# Changing a minibinder against SecB

The binder covers a surface of the bacterial protein-export chaperone SecB made up of an exposed strand, neighbouring helices and a long loop. All structures and binding outcomes here are computed, not measured.

Target: MTEQAQRVFQIQRIYVKDLSFESPGAPEVFSGKWSPTANMQLNNSARRIGEGNDYEVEVAVTLTAEQEGKTIYLVEIKQAGIFTISGAGEQELEQLLGAYCPSILFPYLREVVASTINHGSFPAFQLQPINFDALFQQAKAKRAEQVEQADQTAH

Starting design, a 92-residue minibinder: GPDENGEWNLWRLSIRVEPRDDGITVVVVQKAVQLAINVANEFAAARPSEPEEYEVKFRDGDDGYLLRIRVEQDDNLRIVEAILSYDPELSQ

Every change is to the binder. Each trial is made from and compared with the current lead, initially the starting design.

## Trial 1: P2M, L10A and I24F

Could you tell me whether these changes tend to improve or spoil predicted binding?

Prediction: They spoil it badly. Binder L10, in a loop, rests against target E94, L97, G98 and F136, whereas alanine makes no lasting contact. M2 only grazes target E94, F24 finds no partner, and the binder shifts. Lost leucine packing is a plausible cause, but the changes are not separated.

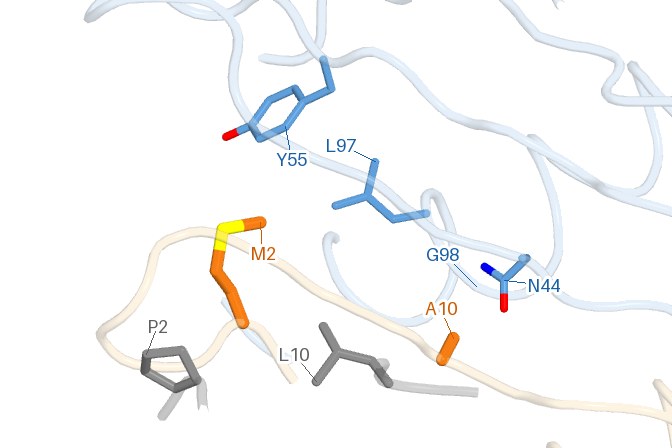
L10A and P2M near target N44, Y55, L97 and G98, with the old binder overlaid on the new pose (old side chains gray, new orange, target blue). Throughout, dashed lines are the polar contacts of just the one model drawn; only those that persist from model to model count as bonds in the text.

## Trial 2: D75A

Is D75A tolerated without loss of predicted affinity?

Prediction: Yes, and affinity even improves. Neither residue at this loop position keeps contact with SecB. Binder N41 gains a backbone hydrogen bond with target Q137, but the contacts offer no direct explanation. D75A is carried forward in the current lead.

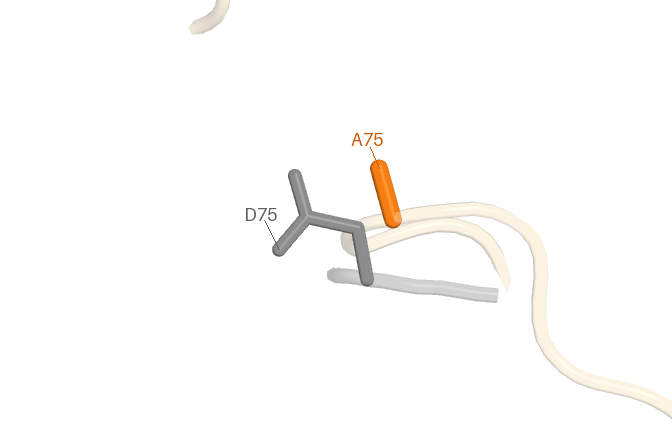
D75A, with no target residue near enough to draw.

## Trial 3: I15A

If we swap in I15A, does the modelled binder hold on any differently?

Prediction: Yes, it holds less well. Alanine keeps the first binder strand's backbone pairing with target M40 but loses isoleucine's packing against it. That hydrophobic contact probably adds to the pairing.

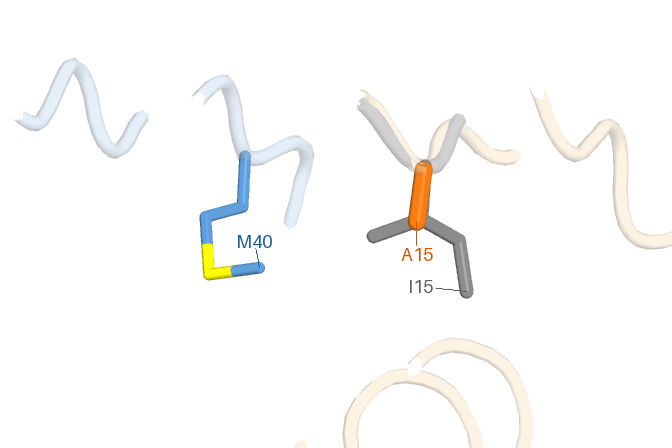
I15A beside target M40.

## Trial 4: S14E

Claim: S14E and the current lead are predicted to bind about equally. True or false?

Prediction: True. On the same strand, serine lies against target Q41, while glutamate just brushes M40 and Q41. The serine contact appears dispensable, and the change is not kept.

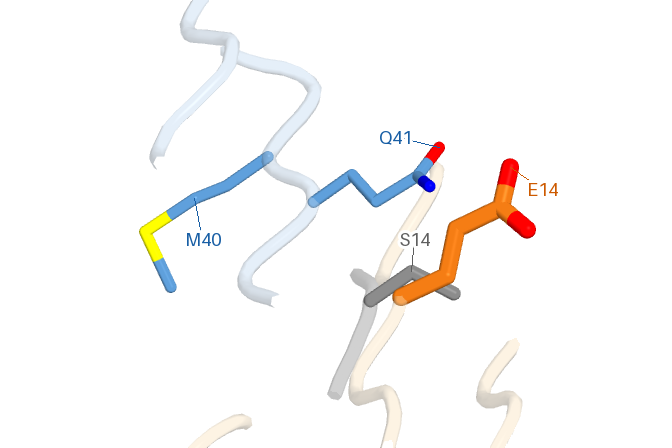
S14E beside target M40 and Q41.

## Trial 5: V26E

Would you say V26E tends to improve or spoil predicted binding?

Prediction: It spoils it considerably. Both side chains, in the binder's first helix, touch target F125. The binder moves, however, and its L10 and L13 lose target F136 and L135. A charge beside an aromatic ring, with no hydrogen-bond partner, may suit this arrangement poorly.

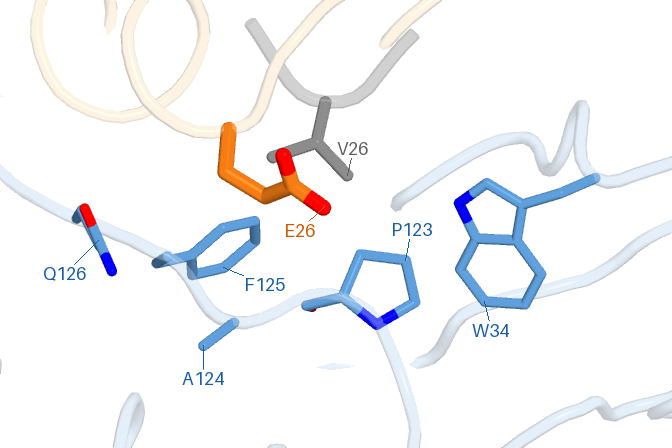
V26E near target W34, P123, A124, F125 and Q126.

## Trial 6: R16K, V17A and I37P

Does predicted affinity survive these changes?

Prediction: No, it falls sharply, and no reliable bound arrangement emerges. In the current lead, binder strand residues R16 and V17 meet target N39 and T37, while binder I37 lies against A134 and L135. Proline could disrupt the helix around binder position 37, though its effect is not isolated.

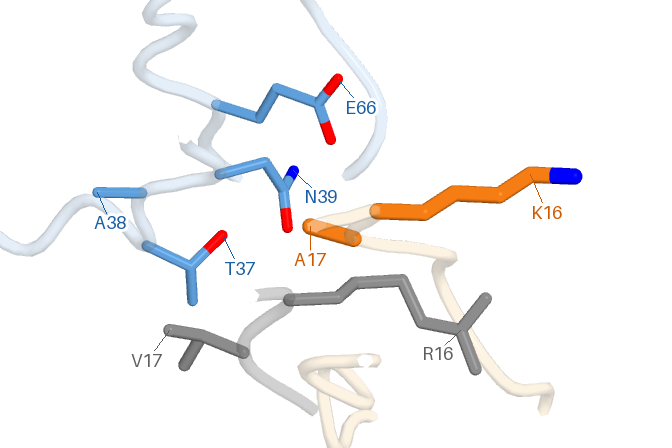
V17A and R16K near target T37, A38, N39 and E66, with the variant overlaid on the earlier pose.

## Trial 7: L10Y

With L10Y swapped in, does the predicted grip change?

Prediction: Yes, it is much weaker. Tyrosine keeps leucine's partners and adds target G98. Yet the binder shifts, and its W8 loses target L93 and E94. The larger ring may fit only by displacing its neighbours.

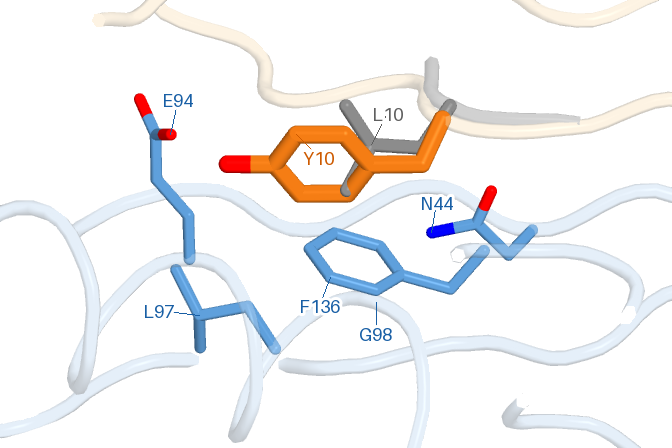
L10Y among target N44, E94, L97, G98 and F136.

## Trial 8: L10P, V17I and I24E

Claim: this variant matches the current lead in predicted binding. True or false?

Prediction: False; it binds far worse. Proline, which has no backbone NH, loses leucine's hydrogen bond to target N44 and its packing on E94, L97 and F136. In the shifted binder, I17 pairs with target A38 and E24 has no steady partner. Position 10 is a likely but unconfirmed cause.

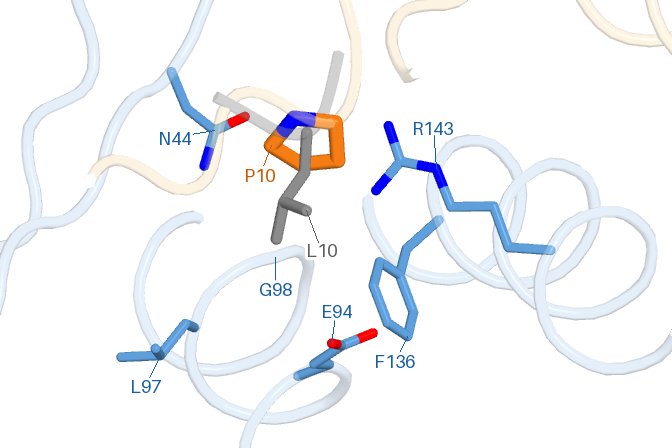
L10P near target N44, E94, L97, G98, F136 and R143.

## Trial 9: S14N

Could you say whether S14N helps or harms predicted binding?

Prediction: It seems to do neither. Like glutamate, asparagine trades serine's contact with target Q41 for a glancing touch on M40 and Q41. The position seems tolerant of polar residues, and serine stays.

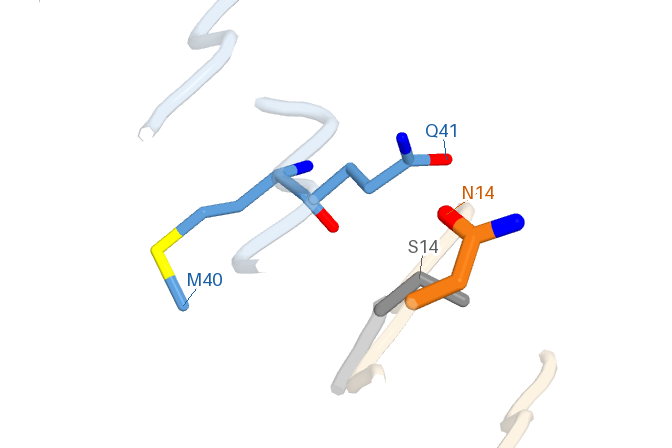
S14N beside target M40 and Q41.

## Trial 10: K31E

Is K31E tolerated without loss of predicted affinity?

Prediction: No, much affinity is lost. Neither side chain at this helix position steadily touches SecB. The binder shifts, its V17 exchanging target T37 and N39 for A38. Charge reversal may act indirectly, but the contacts leave the loss unexplained.

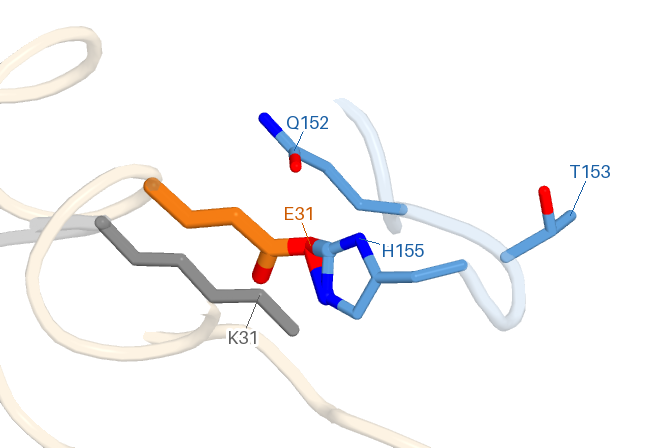
K31E with target Q152, T153 and H155.

## Trial 11: L13H, D22W and E42I

If we swap these in, does the modelled binder hold on differently?

Prediction: Yes, it holds far less well, with no dependable placement. Binder L13 had paired with target L42 and nestled against L42 and L135, while binder D22 only skimmed S35 and binder E42 had no steady partner. Polar histidine may suit the leucine patch poorly, though the other changes could contribute.

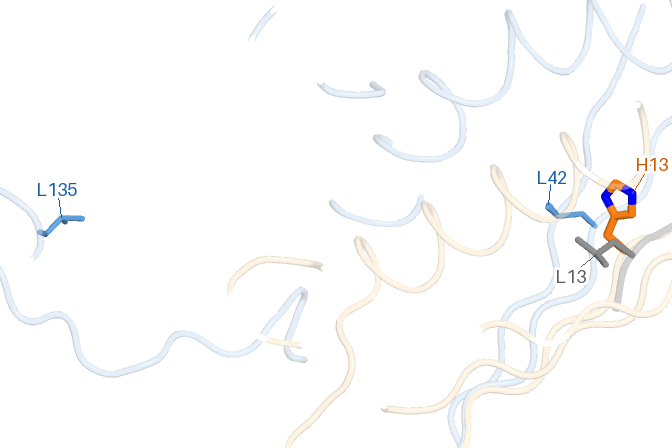
L13H beside target L42 and L135.

## Trial 12: G1S, I37M and A40V

Claim: this variant and the current lead have similar predicted affinity. True or false?

Prediction: True. Binder S1 adds a side-chain hydrogen bond to target E90. As the binder shifts, its position 37 trades target A134 and L135 for I130, and position 40 loses a faint touch on Q137. Gains and losses may cancel, and none of the changes is kept.

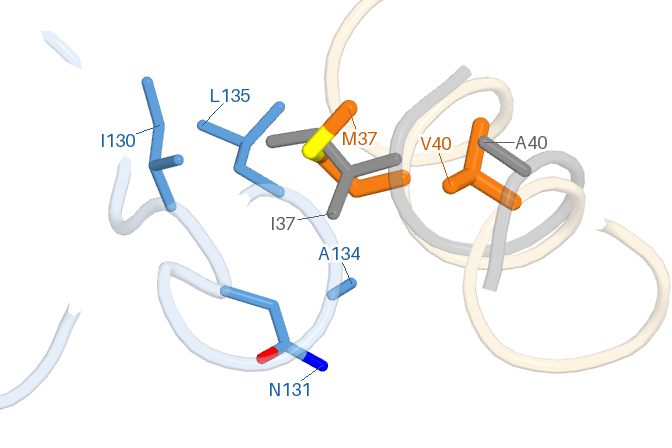
I37M and A40V near target I130, N131, A134 and L135.

## Trial 13: R12K, I15Y and V33E

Could you tell me how these changes affect predicted binding?

Prediction: They spoil it severely, leaving no trustworthy bound structure. Binder R12 had lain along target Q41 and N43, and binder I15 and V33 both touched M40. Added bulk and charge around this hydrophobic methionine may be responsible.

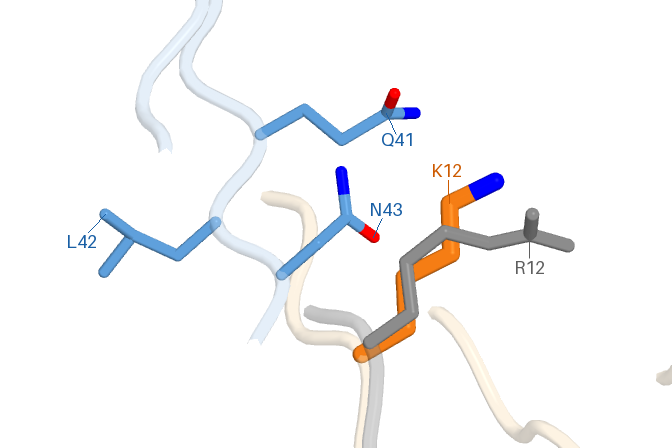
R12K near target Q41, L42 and N43.

## Trial 14: D22E, V26E and Q34N

Are these changes tolerated without loss of predicted affinity?

Prediction: Yes, and affinity improves greatly. The binder repositions, and its E26 leaves target F125 to hydrogen-bond with W34 and sit against W34, P36 and P123. Binder Q34 only grazed target P129, but the shorter N34 hydrogen-bonds to the backbone of target Q126 and Q128. Binder E22 loses aspartate's light contact with target S35.

V26E alone is predicted to bind far worse, so its companions presumably allow an arrangement that satisfies the glutamate's polar end. No single change earns the credit, and all three join D75A in the current lead.

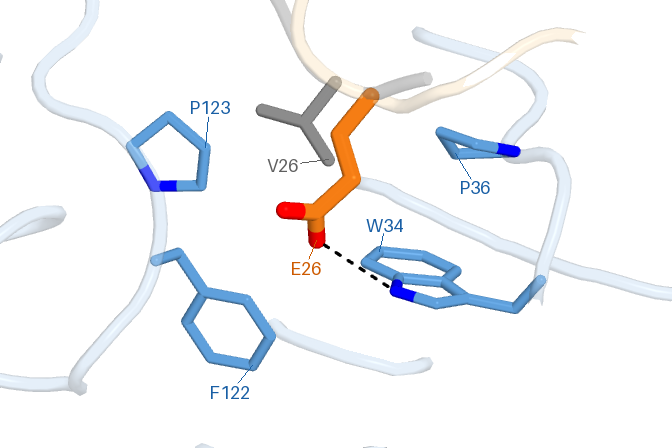
V26E near target W34, P36, F122 and P123, with the old binder overlaid on the new pose.

## Trial 15: V17G

Does swapping in V17G alter the predicted hold?

Prediction: Yes, it loosens. Backbone pairing with target A38 survives, but binder W11 loses its pairing with N44, and binder E26 its hydrogen bond to W34 while gaining one to Y73. Flexible glycine probably supports the strand less well than valine.

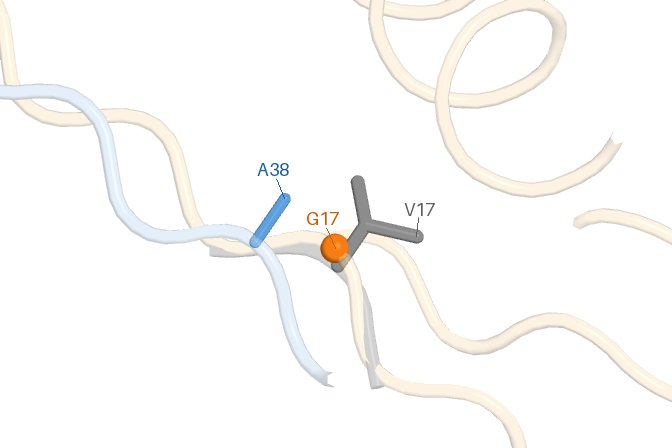
V17G beside target A38.

## Trial 16: G6V

Claim: G6V leaves predicted binding about equal. True or false?

Prediction: False; the variant binds worse. Glycine in this loop only brushes target A46, R47 and R48. Valine takes over the backbone pairing with A46 from binder W8, which moves to N44, and binder G1 loses target E90 and E94. This slipped alignment may cost more than it gains.

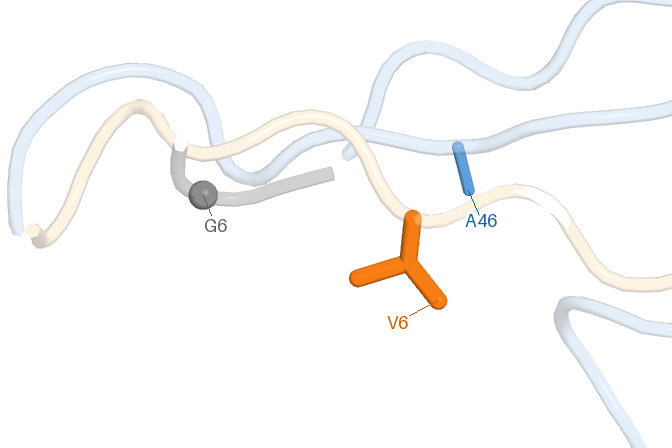
G6V beside target A46, with the old binder overlaid on the new pose.

## The final design

The best design comes from trial 14. It carries D22E, V26E, Q34N and D75A, and is predicted to bind far better than the start.

Final sequence: GPDENGEWNLWRLSIRVEPRDEGITEVVVQKAVNLAINVANEFAAARPSEPEEYEVKFRDGDDGYLLRIRVEQDANLRIVEAILSYDPELSQ

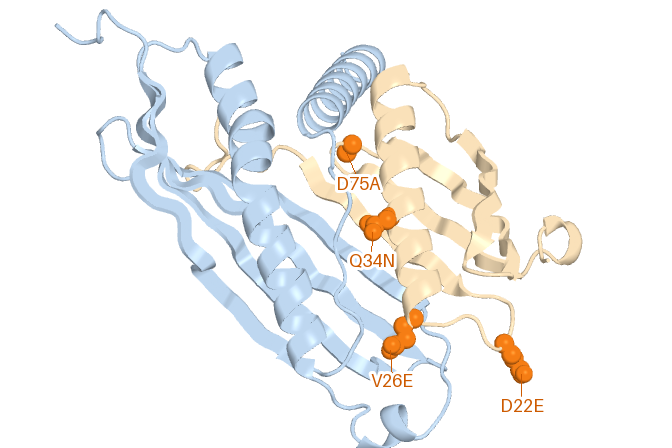
The final complex, with the target pale blue, the binder pale orange and the changed side chains as orange spheres.

## What SecB wants from a binder

The predictions favor a binder that pairs its backbone along target A38 to A46, through positions 8, 11, 13, 15 and 17. Binder W8 and W11, never varied here, lay large rings against target Y55, L93 and L97, and against P102, F132 and F136, respectively. Leucine suits position 10, and hydrophobic side chains suit 15 and probably 13, against target M40 and L42. Position 14 accepts several polar residues.

Along the binder's helix, the predictions favor E26 and N34 hydrogen-bonding to target loops, in combination with E22. Away from the interface, they prefer alanine to aspartate at 75.

They disfavor tyrosine at 10, alanine at 15, glycine at 17, valine at 6, glutamate at 31 and V26E alone. Proline at 10 or 37, alanine at 10, and new polar groups facing target M40 or L42 also look risky, although these appear only alongside other changes.